Target, a vWA domain-containing protein from Steroidobacteraceae: MAPATRQLTSIRRRASRRVHWVRTLASKGPEPLRWEHLRFRPGARQIRTLHCLLIDCSASMLLSQQLAAAKGMLMQLIQMAYDQQADIAIIGFAGAEARVFVGPTRARPPTSIHAEEWLRPVRGGGATPLTRGIAAASRLLAQAKQSRSQQNTWLWLLTDGRSTESPPRPTAADNIVVIDCERSRVRLRGCLTLAERWAAQYIDLGNRPSRQTASVEAQRGIES

Starting design, a 63-residue minibinder: MKKKRRKEIEKEQEKILKEFKKYGMSREEILLILFSLPPEQFVILFNLLIKHNYKFFFFSLFF

Backbone model:
């Protein structure tokens, strides 16, 4: 665990209580953020939440930069679910299969999840069976809603969008975020197309500068 | 209406970005705030940070 993360741990746990960040930042001013700076939204409610992380483990995701970015985002989403006192489920899909790696269960810190075997590079994963992954997530979310009275379900799809399949929007997910891990020089933009068809939210992890552009932008962007 | 609500969320996330620029926030503080948000607000702020040249912070965090 990085030293800066330890300094902010108590703030992170308090933040799950619907912090009003504009007022908090005004209270903080130029000082480092401390929990005494937190301001909260009036009347905020805590809603029981299940985060389903659906991870594309196909061969195309074996590209080292795509895999590393996906692992980094995955670990942050697990931390977020833990900080929000939410439930979590983790499903991986590759080849003709989709497997539930974790849950649904109460989220635990990322360091307590022994995920090295399903976060390591997947070899010989074959095609990207998006429809099977979505079906598995849909079943899991539907069962959780039936048996646990979950008020709010989230589906986080981490993929590079190379599937040619067009599965329907999973209705058991109250919220859907498509996280685009495609980093190819010539992008197919499959994740954007999927997110548009589903009216889902979209994050582009592949929107990173090239090696040449990254050096220039880093110099210009540090204090801009 | 959902369009009206989304515009209100966008305005709030723009204010958060302005505060980041004003104080020169640390990477860890920015990430804490980002990942404390509900997903819709998280997505909007994440994309704003990318557009406004915070790409370097995310690159070094994830690698």
């Amino acid at each position: 665990m990085a030293p800066a993360t330890r300094q902010l741990t108590s703030i992170r746990r308090r933040a799950s209580r619907r912090v009003h960040w504009v007022r908090t930042l005004a209270s903080k001013g130029p000082e480092p953020l401390r929990w005494e700076h937190l301001r909260f939204r009036p009347g905020a409610r805590q809603i029981r939440t299940l985060h389903c992380l659906l991870i594309d483990c196909s061969a195309s995701m074996l590209l080292s930069q795509q895999l590393a970015a996906a692992k980094g985002m995955l670990m942050q989403l697990i931390q977020m679910a833990y900080d929000q006192q939410a439930d979590i489920a983790i499903i991986g899909f590759a080849g003709a299969e989709a497997r539930v790696f974790v849950g649904p269960t109460r989220a635990r810190p990322p360091t307590s999840i022994h995920a090295e075997e399903w976060l390591r590079p997947v070899r010989g994963g074959g095609a990207t069976p998006l429809t099977r992954g979505i079906a598995a997530a849909s079943r899991l979310l539907a069962q959780a809603k039936q048996s646990r009275s979950q008020q709010n379900t989230w589906l986080w799809l981490l993929t590079d969008g190379r599937s040619t399949e067009s599965p329907p929007r999973p209705t058991a997910a109250d919220n859907i975020v498509v996280i685009d891990c495609e980093r190819s020089r010539v992008r197919l933009r499959g994740c954007l197309t999927l997110a548009e068809r589903w009216a889902a939210q979209y994050i582009d992890l592949g929107n990173r500068p090239s090696r040449q552009t990254a050096s220039v932008e880093a110099q210009r962007g540090i204090e801009s | 209406m959902k369009k009206k609500r989304r515009k209100e969320i966008e305005k709030e996330q723009e204010k958060i970005l302005k505060e980041f620029k004003k104080y020169g926030m640390s990477r860890e503080e920015i990430l804490l705030i980002l990942f404390s948000l509900p997903p819709e607000q998280f997505v909007i702020l994440f994309n704003l940070l990318i557009k406004h040249n915070y790409k370097f912070f995310f690159f070094s965090l994830f690698f």

The binder laid three helices and a tail across a broad site. Helices 1 and 2 gathered around the target's W21, V22 and L25, with a salt bridge to its R41. Helix 3 covered a largely hydrophobic patch on the target's strands, including W154, W156 and I203, while the phenylalanine-rich tail rested on the target helix bearing M73.

Nothing was measured in a lab: every structure and every effect here is a computational prediction. At each step, a script made substitutions in the parent sequence, the best design up to that point, and only an improvement replaced it.

## Step 1: two glutamates

The run began with E12→F + E28→Q. The binder's E12 lay against target V22 and formed the salt bridge to R41, while its E28 only grazed target L8.

The variant underperformed badly in silico and was dropped. It could not be placed reliably on the target. Losing the charge pair may have contributed, but neither substitution was tested alone.

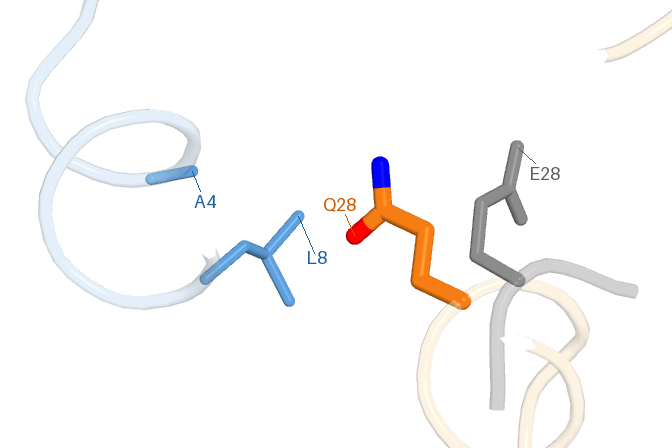
E28→Q near target A4 and L8, with the old side chain in gray, the new one in orange and target residues in blue. Throughout, dashed lines are the polar contacts of just the one model drawn; a bond that most other predictions lack is treated as absent in the text.

## Step 2: helix 3 and the tail

In N47→Q + F62→Y, the old asparagine hydrogen-bonded to the backbone of target Y202, and the phenylalanine rested on target G72 and M73.

This pair was predicted to improve binding greatly, and both were kept. The binder shifted, and the longer Q47 held the backbone bond while adding one to target Q201. Binder R6 also bonded to Q201, whereas Y62 merely brushed target M75. The extra hydrogen bonds are a plausible source of the gain.

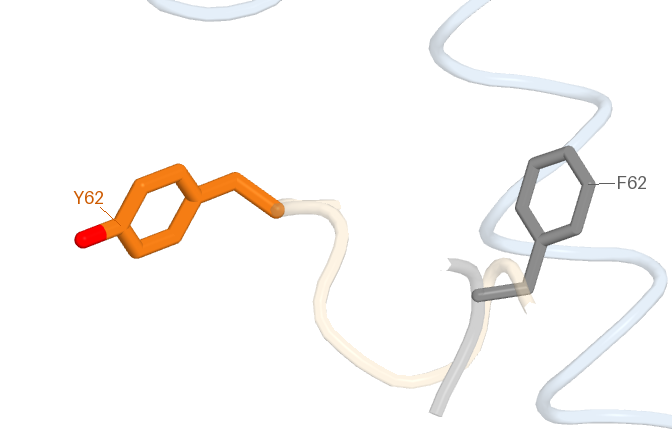
F62→Y, with the old binder laid onto the new pose and no target residue near enough to draw.

## Step 3: around the end of helix 2

Next came I33→V + L37→S. The isoleucine leaned on target W21 and L25, and the leucine lightly touched target W21, M80 and Q84.

The result was predicted to bind better and became the parent sequence. In a shifted pose, V33 still met target W21, and S37 stayed peripheral. These contacts do not explain the gain.

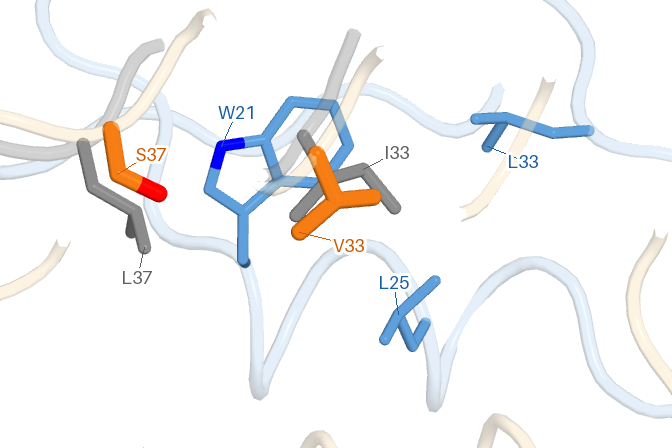
I33→V + L37→S beside target W21, L25 and L33.

## Step 4: one position in each helix

R5→E + F35→Q + E40→N replaced an arginine with no steady contact, a phenylalanine on target M73 and Q76, and a glutamate against target W154.

The trio was computed to be strongly unfavorable and was discarded. No dependable pose emerged, so the effects of altering charge and removing a ring could not be told apart.

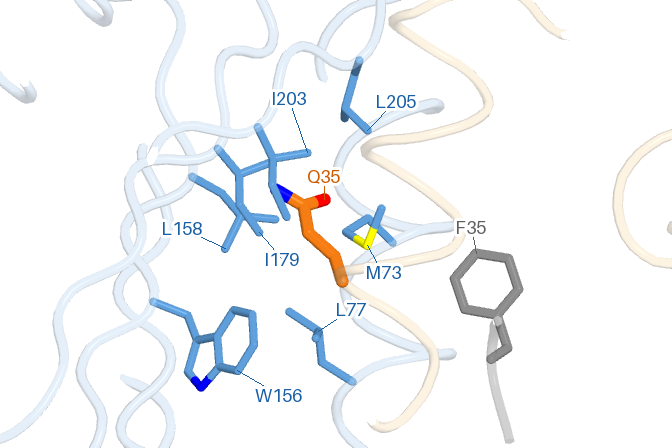
F35→Q laid onto the earlier pose, with target M73, L77, W156 and I203.

## Step 5: three hydrophobic residues

M25→S + F35→Q + F58→L again removed the ring on target M73 and Q76. The binder's M25 touched target L25 and K28, and its F58 had no consistent partner.

This combination outperformed the parent sequence in silico, and all three carried forward. As the binder shifted, Q35 hydrogen-bonded to target R12 and lay against Q79, and the backbone of binder L58 bonded to target Q76. An amide plausibly suits those polar neighbors. Step 4's setback therefore probably involved its other substitutions, alone or together with F35→Q.

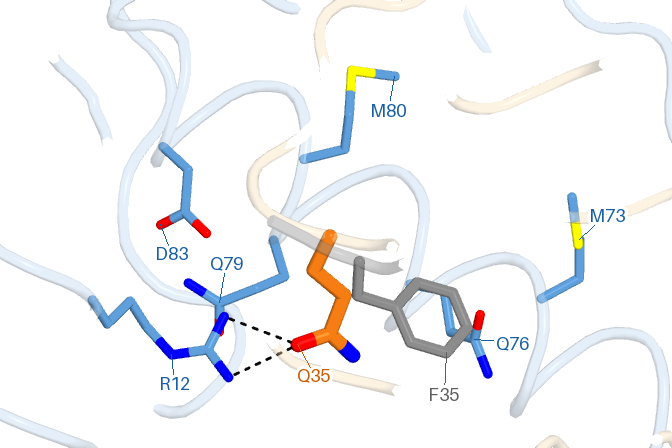
F35→Q among target R12, M73, Q76 and Q79.

## Step 6: the start of helix 3

With E40→P + F42→W + V43→L, three contacts changed at once. E40 touched target W154; F42 nestled among target M73, Q76, L77, M80 and W156; and V43 sat on target W156, Q201 and I203.

The set was predicted to impair binding severely and was rejected. There was no trustworthy pose, but larger side chains may have overfilled a snug interface, or proline may have disturbed the backbone.

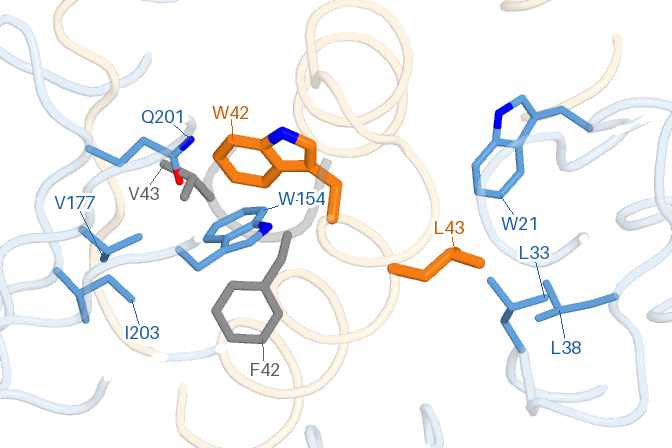
F42→W + V43→L with target residues including W154, V177, Q201 and I203.

## Step 7: a ring added, a ring removed

V43→F + F59→L altered the valine on target W156, Q201 and I203, along with a tail residue lying on target G72, M73 and L205.

Predicted binding was far worse, with no clear placement, and the parent sequence stood. Both enlargements of V43 had now accompanied large losses, suggesting limited room there, although neither came alone.

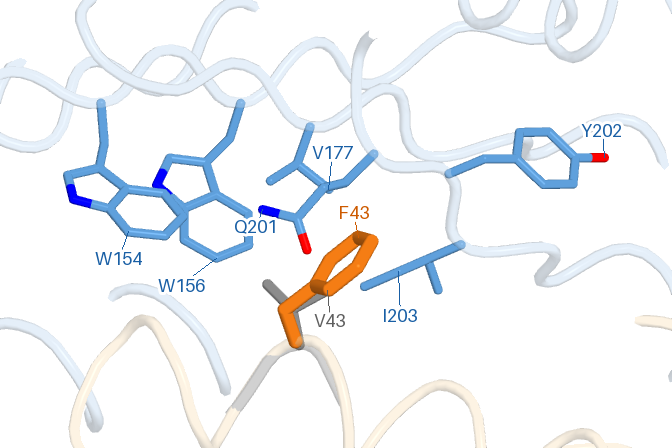
V43→F laid onto the earlier pose, near target W156, V177, Q201 and I203.

## Step 8: positive charge on helix 1

Before E12→K + F20→R, the glutamate paired with target R41 and the phenylalanine pressed on target L25.

The substitutions were predicted to be harmful and were not kept. K12 had no steady contact, and although R20 bonded to the backbone of target L25, it sat near the positive target K28. Helix 1 lost several other contacts as the pose shifted. Added positive charge probably fits poorly beside this basic surface.

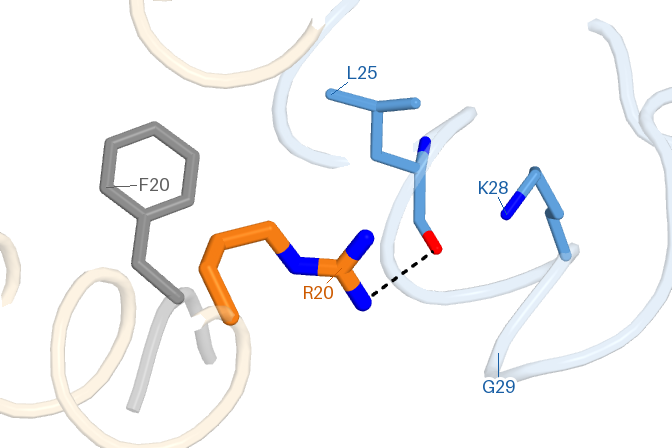
F20→R beside target L25, K28 and G29.

## Step 9: a leucine and a proline

L34→A + P39→N exchanged a leucine that just reached target Q76 and a proline seated against target H51, M80 and W154.

The design underperformed sharply in silico and was set aside, with no reliable pose. Proline's compact, nonpolar ring can both fill a surface and help start a helix, so its loss is the likelier cause.

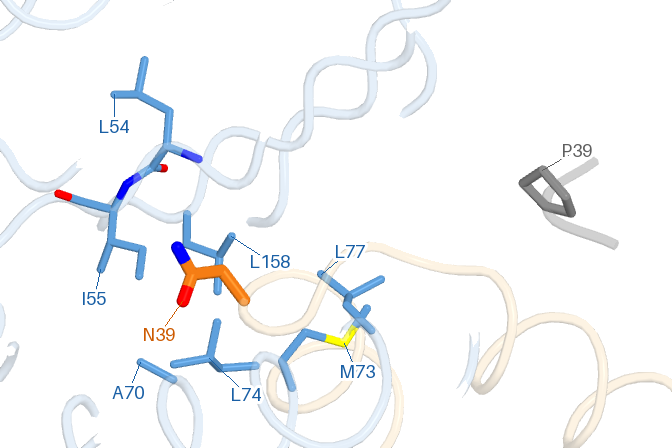
P39→N laid onto the earlier pose, with target residues including M73, L74 and L77.

## Step 10: across the three helices

In E19→N + L32→F + Q47→E, E19 had touched target L25, L32 had fitted among target I11, R12 and W21, and Q47 had bonded to the backbone of target Y202.

These were computed to be highly unfavorable and were dropped. The binder adopted a different pose, with F32 on target S16, V19 and W21, N19 disengaged, and E47 against target I203 without the backbone bond. The bulky ring or the lost bond could have driven the rearrangement.

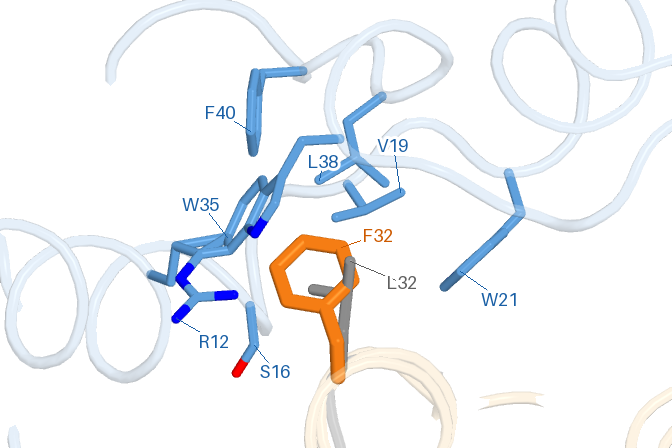
L32→F near target R12, S16, V19 and W21, with the old binder laid onto the new pose.

## Step 11: positions 35 and 42

Q35→N + F42→M shortened the amide bonded to target R12 and replaced the ring surrounded by target M73, Q76, L77, M80 and W156.

The variant was predicted to bind much worse and went no further. N35 bonded to target Q76 instead of R12, and M42 retained only target M80 and W156. Asparagine may lack the reach, and methionine the breadth, that these positions need.

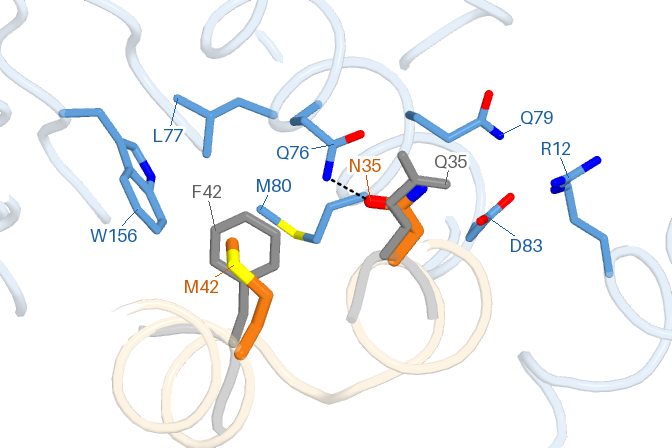
Q35→N + F42→M among target R12, Q76, M80 and W156.

## Step 12: the same pair of positions

Q35→N + F42→E again changed the partner of target R12 and the ring beside target M80 and W156.

This version was predicted to be very harmful and was also discarded. No convincing pose was found. Burying a carboxylate among mostly nonpolar residues is usually costly, though the shared Q35→N could have contributed both times.

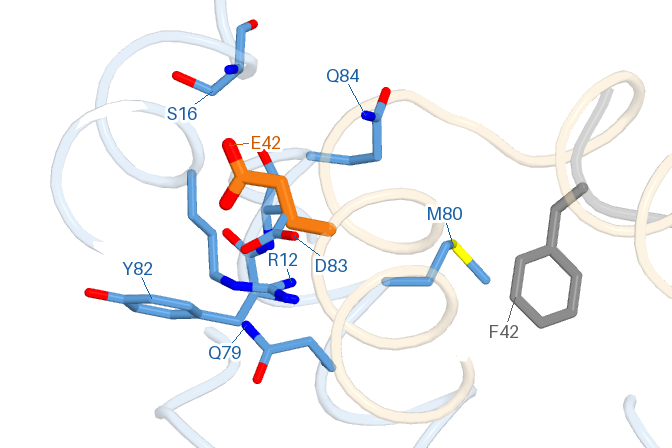
F42→E laid onto the earlier pose, with target R12, Q79, M80 and D83.

## Step 13: two loops and helix 3

S37→L + E40→D + K55→W followed. S37 skimmed target W21, M80 and Q84, and E40 touched target W154. K55 bonded to the backbone of target L205 and N207, close to the like-charged R183.

Predicted binding was essentially unchanged, so the parent sequence stayed. L37 and D40 kept their predecessors' contacts, while W55 spread over target L205, N207, R208 and P209. New packing may have offset the lost hydrogen bonds.

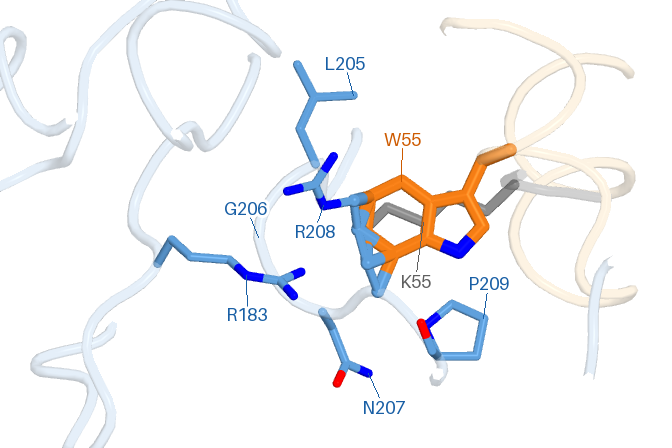
K55→W beside target R183, L205, N207, R208 and P209.

## Step 14: helix 2 and the tail

L32→I + Q35→H + F56→D involved the leucine on target I11, R12 and W21, the glutamine bonded to target R12, and a ring against target E217.

The set was computed to be harmless, but no better, and was not adopted. I32 still met target R12 and W21, H35 bonded to target R12 and Q76, and D56 formed a salt bridge with target R208. Isoleucine and histidine apparently preserved the essential roles.

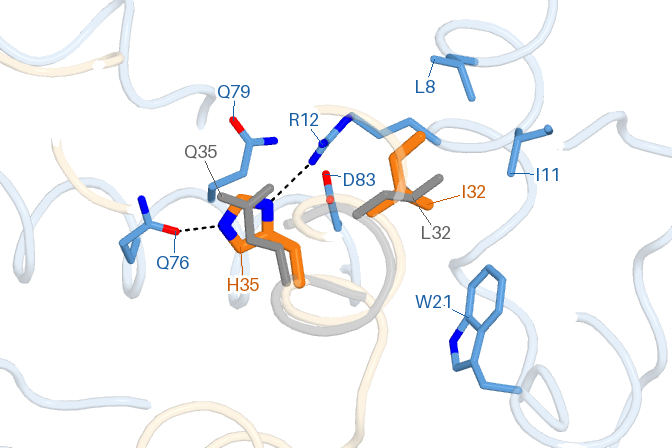
L32→I + Q35→H among target L8, R12, W21, Q76 and Q79.

## Step 15: helix 1 and the tail

E12→K + L58→A reversed the charge facing target R41 and trimmed a residue whose backbone bonded to target Q76.

The pair was predicted to impair binding heavily and was rejected. In a shifted pose, K12 only grazed target V22 and A58 made no steady contact. All three variants lacking E12 had now fared worse, which points to the salt bridge without isolating it.

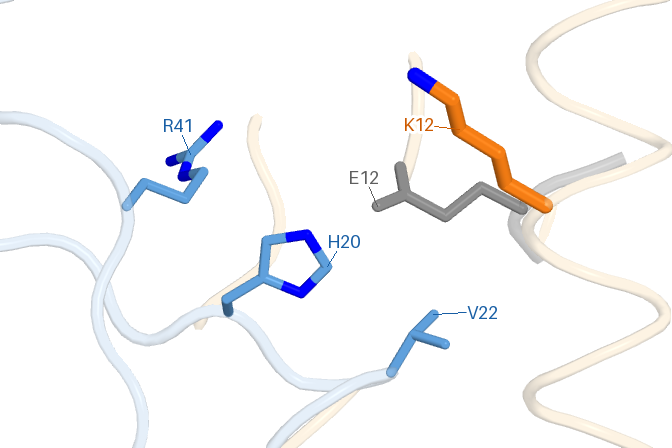
E12→K near target H20, V22 and R41.

## Step 16: the turn into helix 3

S37→E + P38→S + P39→R rewrote three neighbors. The first two made light contacts around target Q84, and P39 lay on target H51, M80 and W154.

In silico, the variant underperformed by a wide margin and was dropped. It had no dependable pose. Removing both prolines may have loosened the turn, and arginine, like asparagine earlier, is a poor mimic of P39.

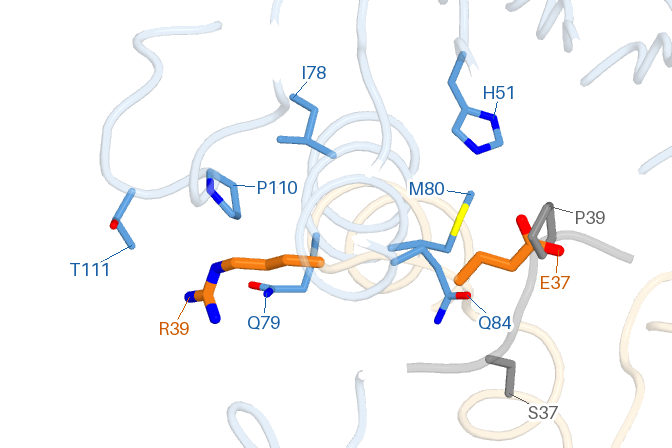
S37→E + P39→R laid onto the earlier pose, near target H51, M80 and Q84.

## Step 17: further along helix 3

In F46→M + K51→D + H52→N, only the phenylalanine had steady contacts, with target M73, I203 and L205.

The substitutions were predicted to be helpful and entered the parent sequence. M46 lay on target M73, Q76 and I203, while D51 and N52 stayed off the interface. Binder Q47 moved its hydrogen bond from the backbone of target Y202 to that of D204, and binder I50 met target L205. Flexible methionine may have let the helix settle, though the other two could have acted indirectly.

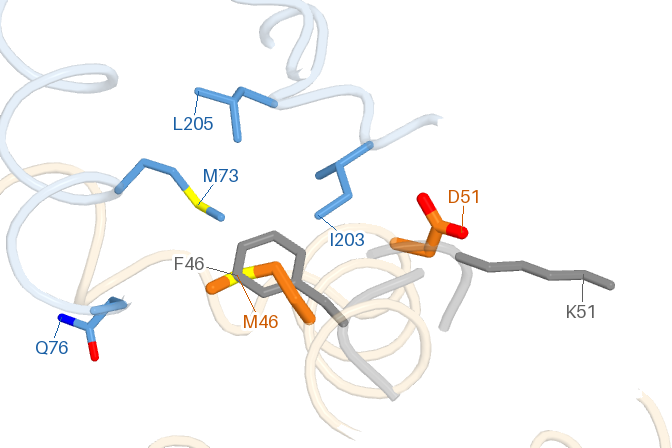
F46→M + K51→D with target M73, Q76, I203 and L205.

## Step 18: positions 20 and 33

F20→E + V33→A replaced the ring on target L25 and the valine on target W21.

The change was computed to be very unfavorable and was not retained. Neither new residue held a contact, the pose shifted, and the salt bridge to target R41 disappeared. This patch probably needs nonpolar cover that glutamate and the small alanine could not supply.

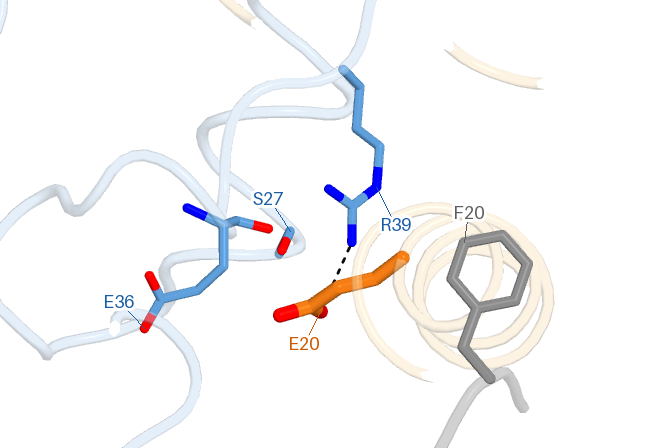
F20→E near target S27, E36 and R39, with the old binder laid onto the new pose.

## What this target wants

The best design came from step 17 and was predicted to bind far better than the start. It combined M25→S + I33→V + F35→Q + L37→S + F46→M + N47→Q + K51→D + H52→N + F58→L + F62→Y.

Final sequence: MKKKRRKEIEKEQEKILKEFKKYGSSREEILLVLQSSPPEQFVILMQLLIDNNYKFFLFSLYF

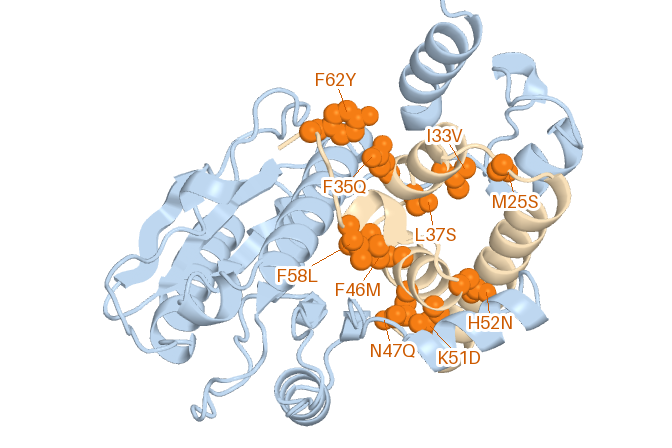
The final complex, with the target in pale blue, the binder in pale orange and side chains that differ from the start as orange spheres.

Because substitutions always came in groups, each position's preference is an inference. The predictions favor a closely fitted hydrophobic face on helix 3: proline at 39 against target M80 and W154, phenylalanine at 42 among target M73, L77 and W156, a small valine at 43, and methionine at 46. Around target W21 and L25, they favor nonpolar cover from binder I16, F20 and V33, with leucine or isoleucine at 32.

They also favor polar groups with the right charge and reach: glutamate at 12 for target R41, glutamine or histidine at 35 for target R12, and glutamine at 47 for the backbone of the target's strand. Binder positions 37, 55 and 56 appeared more tolerant.

The predictions argue against extra bulk at 32, 42 or 43, polar replacements for P39, charge at 20 or 42, a shorter amide at 35, and giving up the negative charge at 12.